Side-chain swaps in a minibinder against the ACT domain of aspartokinase 3

The target is an ACT domain of lysine-sensitive aspartokinase 3 from Escherichia coli. The site consists mainly of its strands, together with nearby helices and loops. A 76-residue minibinder pairs its own second and third strands with those of the target through backbone hydrogen bonds.

Target sequence: LHSLNMLHSRGFLAEVFGILARHNISVDLITTSEVSVALTLDTTGSTSTGDTLLTQSLLMELSALCRVEVEEGLALVALIGN

Starting binder sequence: NPPPPARALRTIQIRRRDDDGGGDAEFTATVVVPKSEAFRAAAELIEEVLRLLGVSEINGDIVIAERTALWLSAPQ

Co-folded model of the target and the binder:
Amino acid sequence: LHSLNMLHSRGFLAEVFGILARHNISVDLITTSEVSVALTLDTTGSTSTGDTLLTQSLLMELSALCRVEVEEGLALVALIGN
Amino acid sequence: NPPPPARALRTIQIRRRDDDGGGDAEFTATVVVPKSEAFRAAAELIEEVLRLLGVSEINGDIVIAERTALWLSAPQ
Repeated sequence: LHSLNMLHSRGFLAEVFGILARHNISVDLITTSEVSVALTLDTTGSTSTGDTLLTQSLLMELSALCRVEVEEGLALVALIGN
Repeated sequence: NPPPPARALRTIQIRRRDDDGGGDAEFTATVVVPKSEAFRAAAELIEEVLRLLGVSEINGDIVIAERTALWLSAPQ
């Protein structure tokens, strides 16, 4: 068995991204494992009004599918070159 | 804020050009860390890219941007 096996791979990610799209959430980094999915959210549009992009409605919809943990205070550090 | 290694998001992508000439390799290295560690993480990414390419210097830009992470896992 390979580490490519994902949580409820049949339709789970599609449902998650459907929820995110309905809430206009932009995701820029996705990491998956056999047991988890990690997403980084581009909050630049949401920070103008605080943390409203992560509304209770959004979190409730996600929590119906899976366990959800939110980690704030992070930075994406990218090195880009040629 | 202890660094939870299991929660670190890290990718390195190197796209080599066909001519195999020096200095034409494109690369992107990305990591997500607590904001207080951003500059240290940038230095580590630079060192790792140098090591992977086998060179002593590279040209590139560093981007640091705030993010929130969602961790999704199986229900209890």

All structures and outcomes here are computed predictions, plausible but untested by experiment. Each candidate makes several swaps in the binder and is compared with the current lead, initially the starting design.

Candidate 1 carries T30V and S73T, and the predicted effect is neutral. On the binder's second strand, Val30 keeps the contact with target Leu76 and adds Ala78. On the third, Thr73 rests against target Ser36 and gains a hydrogen bond to target Arg67, while binder Pro75 leaves target Cys66. Neither swap is kept.

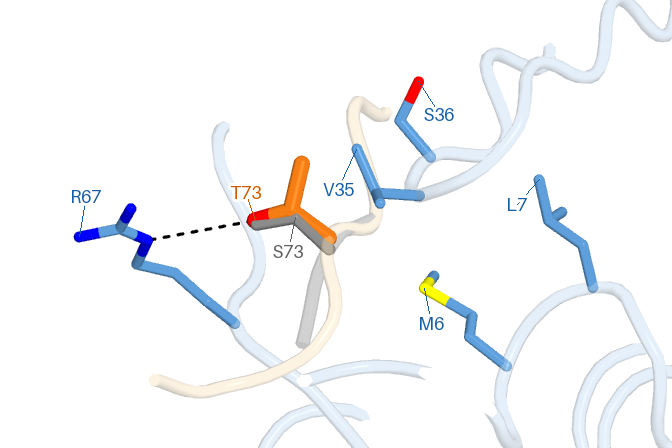
S73T near target Val35, Ser36 and Arg67, with the old side chain in gray, the new one in orange and target residues in blue. Dashes in these pictures mark polar contacts in a single prediction; only those that persist from model to model count as bonds in the text.

Candidate 2 combines T30I, T68I and S73E, with no appreciable predicted effect. Binder Ile30 reaches target Ala78, and Ile68, on the third strand, adds target Leu41 and Gly50. Binder Glu73, however, lies near target Glu69, where repulsion may offset the extra packing. The current lead stands.

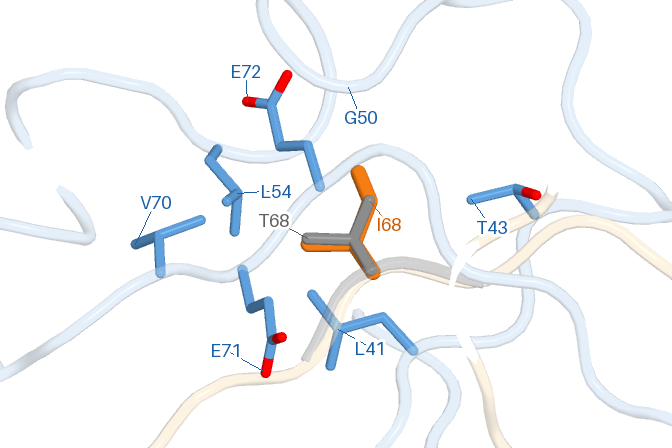
T68I among target Leu41, Thr43, Gly50 and Glu72.

For candidate 3, with T30I, K35Q and L72T, the predicted effect is strongly negative. The binder can no longer be placed reliably, so only the old contacts offer clues. Lys35, in its helix, lies against target Gly73, Leu74 and Ala75, and its third-strand Leu72 sits among target Val16, Val37, Cys66 and Val68. A small polar threonine probably suits that nonpolar patch poorly, although the swap is not tested alone.

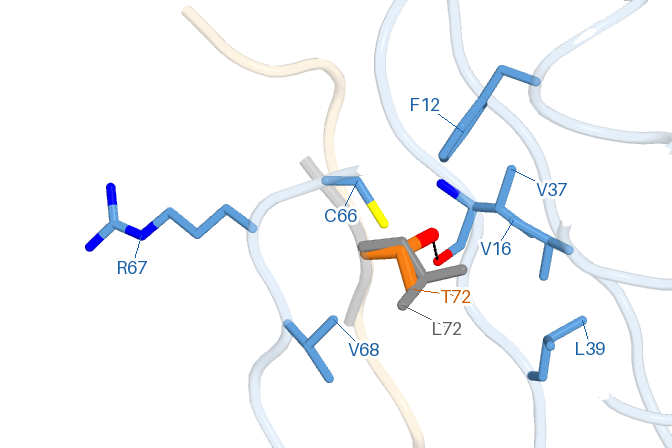
L72T with target Phe12, Val16, Val37, Cys66 and Val68.

F27N and D61V give candidate 4 a large negative predicted effect, and its binding arrangement is uncertain. In the current lead, second-strand Phe27 covers target Leu79, Ile80 and Gly81, while third-strand Asp61 pairs with the backbone of target Ile80. Losing the aromatic ring may loosen this end of the interface, but the valine could also contribute.

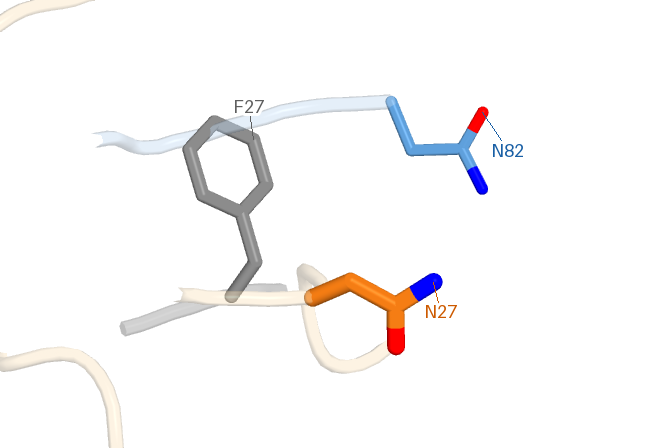
F27N beside target Asn82, with the old binder laid onto the new pose.

Candidate 5 brings T11V, V33I and L72N, and the predicted effect is strongly negative, with no dependable model of the complex. Before the swaps, binder Thr11 only grazes target Leu29, and binder Val33 pairs with the backbone of target Ala75. Both polar replacements of binder Leu72 thus accompany a large loss, which suggests that its pocket needs a hydrophobic side chain.

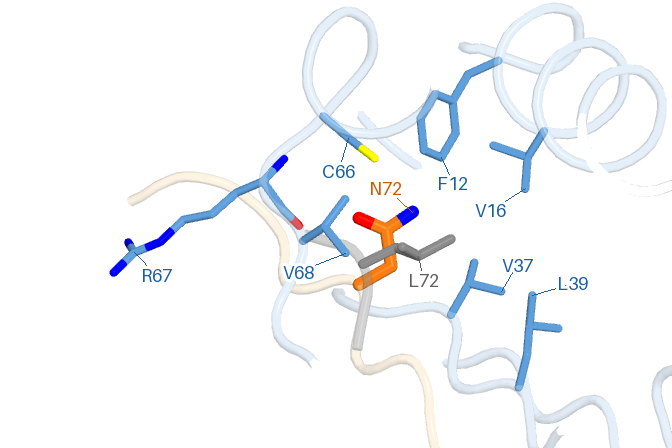
L72N with target Phe12, Val16, Val37, Cys66 and Val68.

Candidate 6 carries T68I and W71Y, and the predicted effect is positive. Both positions keep their third-strand backbone bonds. Binder Ile68 adds packing against target Leu41 and Thr43. Binder Tyr71 retains the tryptophan's contact with target Ala38 and hydrogen bond to Glu71, and also lies against target Glu69 and Glu71. Since T68I also appears in neutral candidate 2, the gain may depend on the tyrosine or on the pair. This becomes the current lead.

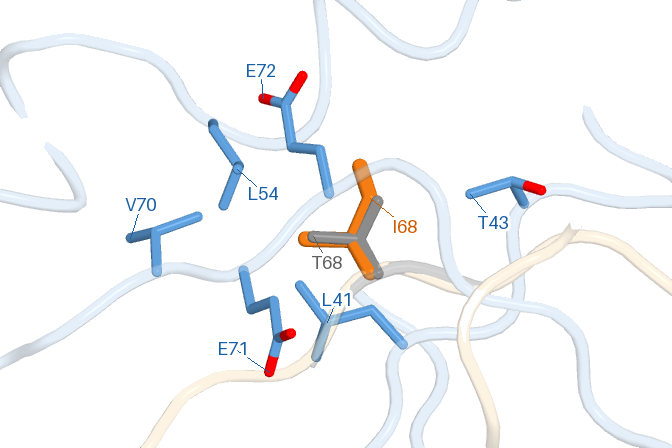
T68I among target Leu41, Thr43, Leu54 and Glu72.

In candidate 7, A38V and R67Y have a strongly negative predicted effect. Val38, in the binder's helix, makes firmer contact with target Val77. On the third strand, Tyr67 preserves the arginine's packing and hydrogen bonds to target Asp28, but the salt bridges to target Asp28 and Asp42 disappear. Leaving those two acids without a positive partner is the likeliest cause.

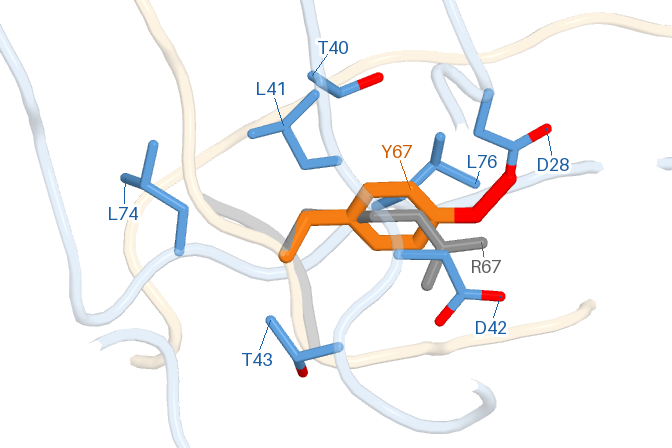
R67Y facing target Asp28, Thr40, Asp42 and Leu76.

Candidate 8 makes the swaps N1H, T30L and I58F, whose predicted effect is neutral. Binder Leu30 spans target Leu29, Leu76 and Ala78. In the binder's loops, His1 merely brushes target Glu69, and Phe58 meets target Leu79 as isoleucine does. Binder Arg7 loses its salt bridge to target Glu69. More packing at binder position 30 again comes without a net gain, and the swaps are dropped.

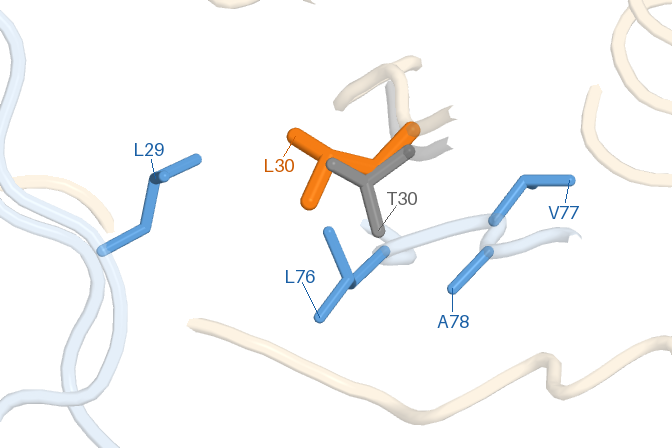
T30L beside target Leu29, Leu76, Val77 and Ala78.

With L9F, A65E and S73E, candidate 9 has a positive predicted effect. On the binder's first strand, Phe9 extends the leucine's footprint on target Leu29, Ala38 and Thr40 to Ile30, Thr31 and Leu39, as a broad ring can on a sheet face. Binder Glu73 forms a salt bridge with target Arg67, and binder Glu65 keeps its backbone bond to target Leu76. Binder Ala74 also gains contacts with target Phe12 and Val35. Both ring and charge may help, and all three swaps enter the current lead.

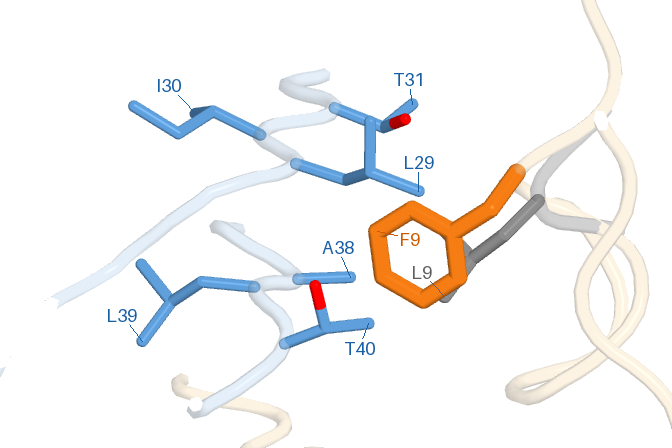
L9F over target Leu29, Ile30, Thr31, Ala38, Leu39 and Thr40.

Candidate 10 carries E65N and E73D, and the predicted effect is negative. Both binder residues keep their backbone bonds, but Asp73 lacks the salt bridge to target Arg67, perhaps because it is shorter. Binder Phe9 also loses target Thr31, and binder Ala74 loses target Phe12. The share due to E65N cannot be separated.

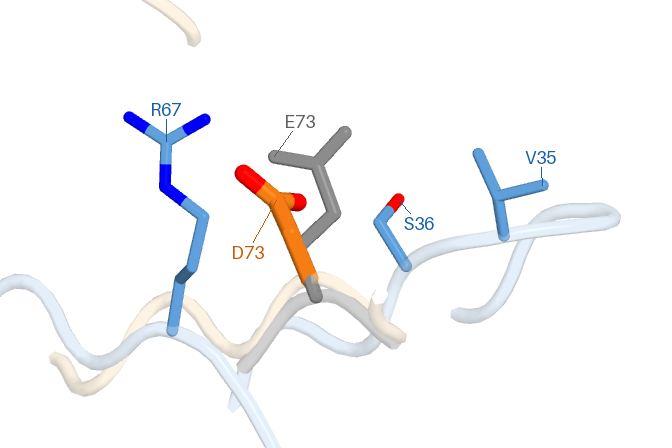
E73D near target Val35, Ser36 and Arg67.

The swaps in candidate 11 are F9L, I68T and P75L, with a negative predicted effect. Binder Leu9 gives up target Ile30, and binder Thr68 trades packing against target Leu41, Thr43 and Glu72 for Leu54. In the binder's tail, Leu75 spreads from target Cys66 to Leu65 and Arg67. That added contact apparently fails to make up for the two reversions.

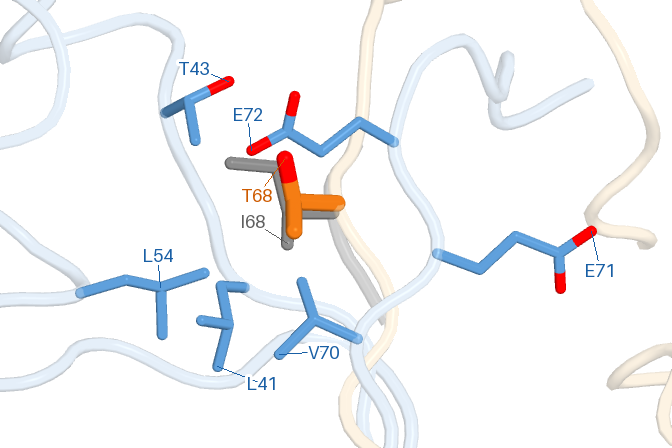
I68T among target Leu41, Thr43, Leu54 and Glu72.

Candidate 12 alters the binder's C-terminal end with A74P, P75N and Q76N, and the predicted effect is slightly positive. Binder Pro74, which has no amide hydrogen, loses the backbone bond to target Val35 but touches target Leu7 as well as Phe12. Binder Asn75 hydrogen bonds to the backbone of target Ser63, Ala64, Leu65 and Arg67, while Asn76 makes no lasting contact. Satisfying backbone groups at the end of a target helix plausibly explains the small gain. This is now the current lead.

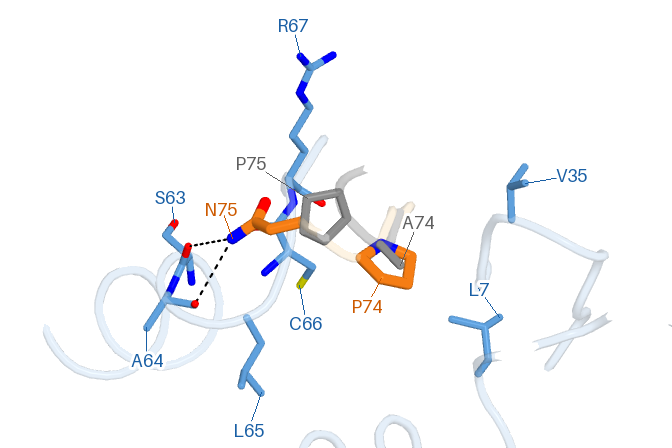
A74P and P75N with target Leu7, Val35 and Ser63 through Arg67.

For P3L, V31T and E66P in candidate 13, the predicted effect is negligible. Leu3, in the binder's N-terminal loop, picks up target Glu69. Binder Thr31 and Pro66 preserve the backbone-mediated bonds to target Val77 and Thr43, respectively, which may be why these strand positions tolerate the swaps. None is retained.

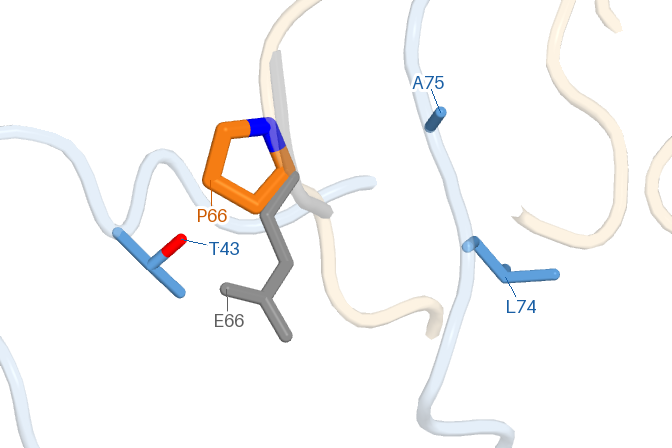
E66P near target Thr43, Leu74 and Ala75.

Candidate 14 introduces A6K, K35M and G60L, for a neutral predicted effect. Binder Lys6 exchanges contact with target Leu74 for a salt bridge to Glu71. Binder Met35 keeps the backbone bond to target Gly73 but shifts its packing to Ala75. Binder Leu60 reaches target Leu79 as binder Val49 loses it. These trades seem to cancel, leaving the current lead in place.

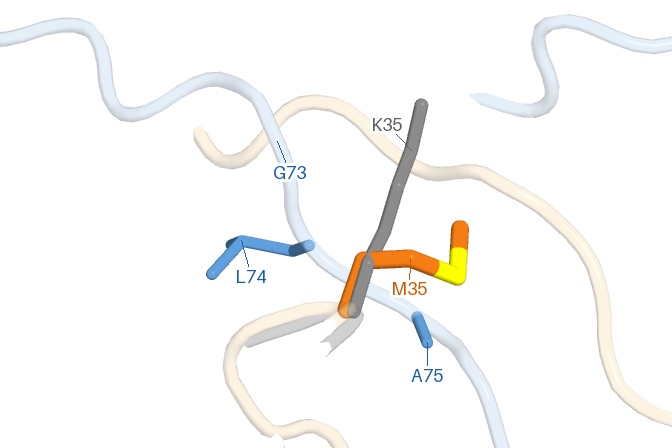
K35M beside target Gly73, Leu74 and Ala75.

F9Q, V63Y and R67F make up candidate 15, and their predicted effect is negative. Polar Gln9 in the binder holds none of the phenylalanine's contacts. Binder Phe67 still lies against target Thr40 and Leu76 but cannot form salt bridges with Asp28 and Asp42. Either loss could outweigh the new contact between third-strand Tyr63 and target Ile80.

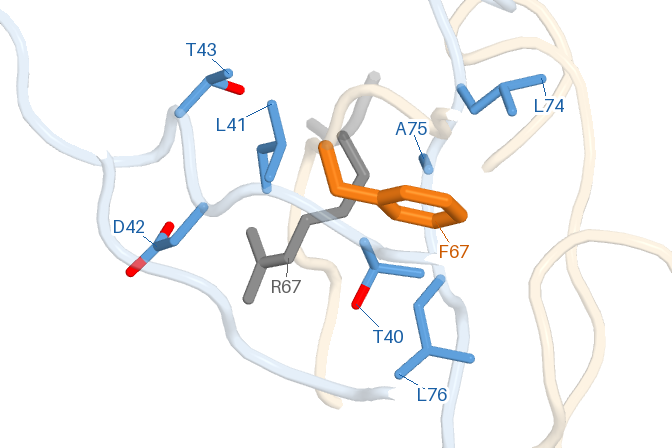
R67F with target Thr40, Asp42, Leu74, Ala75 and Leu76.

Candidate 16 combines F9L, A69V and P74A, and the predicted effect is negative. Binder Leu9 retains only target Leu29 and Thr31. On the third strand, Ala74 regains the backbone bond to target Val35 but loses Leu7, and Val69 adds target Thr40 and Leu74. Nearby, binder Arg67 loses its salt bridge to target Asp42, so the cost may reflect both reduced packing and a disturbed charge pair.

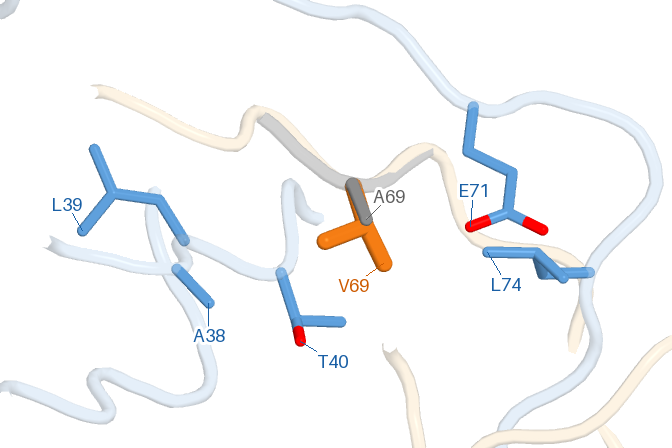
A69V near target Thr40, Glu71 and Leu74.

In candidate 17, P4R, I46V and E66P have a neutral predicted effect. Arg4, in the binder's N-terminal loop, forms salt bridges with target Glu69 and Glu71. Helical Val46 still meets target Leu79, and binder Pro66 keeps the bond to target Thr43. The new charge pairs may be too exposed to add much, or may be offset by packing lost elsewhere. The swaps are not adopted.

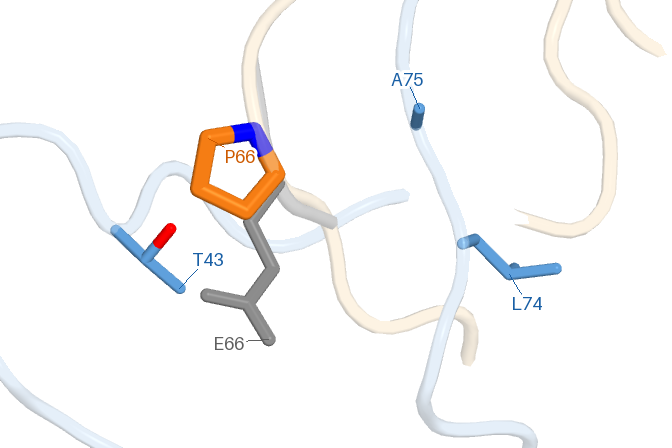
E66P alongside target Thr43, Leu74 and Ala75.

The best design overall is candidate 12, which carries L9F, A65E, T68I, W71Y, S73E, A74P, P75N and Q76N. Relative to the start, their combined predicted effect is strongly positive, and the interface is modelled with confidence.

Final binder sequence: NPPPPARAFRTIQIRRRDDDGGGDAEFTATVVVPKSEAFRAAAELIEEVLRLLGVSEINGDIVIEERIALYLEPNN

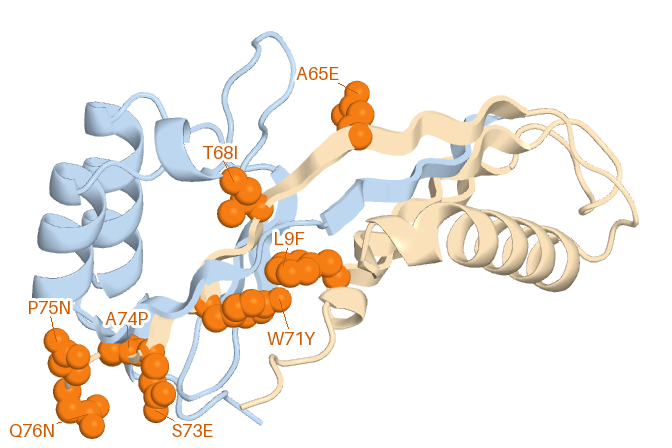
The final complex, with the target in pale blue, the binder in pale orange and side chains that differ from the start as orange spheres.

Against this target, the predictions favor extensive strand pairing supported by a few well-matched side chains, though each preference is inferred from swaps made in groups. The clearest are a hydrophobic residue at binder position 72, against target Val16, Cys66 and Val68, and arginine at binder position 67, between target Asp28 and Asp42. Phenylalanine appears to suit binder position 9, across the target's sheet, and position 27, over target Leu79 to Gly81. Binder Ile68 and Tyr71 are favored together, and Pro74 with Asn75 accompanies a small further gain. Glutamate seems preferable to aspartate at binder position 73, although its salt bridge does not persist in the final model.

The predictions disfavor polar residues at binder positions 9, 27 and 72, uncharged aromatics at 67, and a return to leucine at 9. Extra hydrophobic bulk at binder position 30 and new salt bridges from the N-terminal loop add contacts without an evident gain in predicted binding.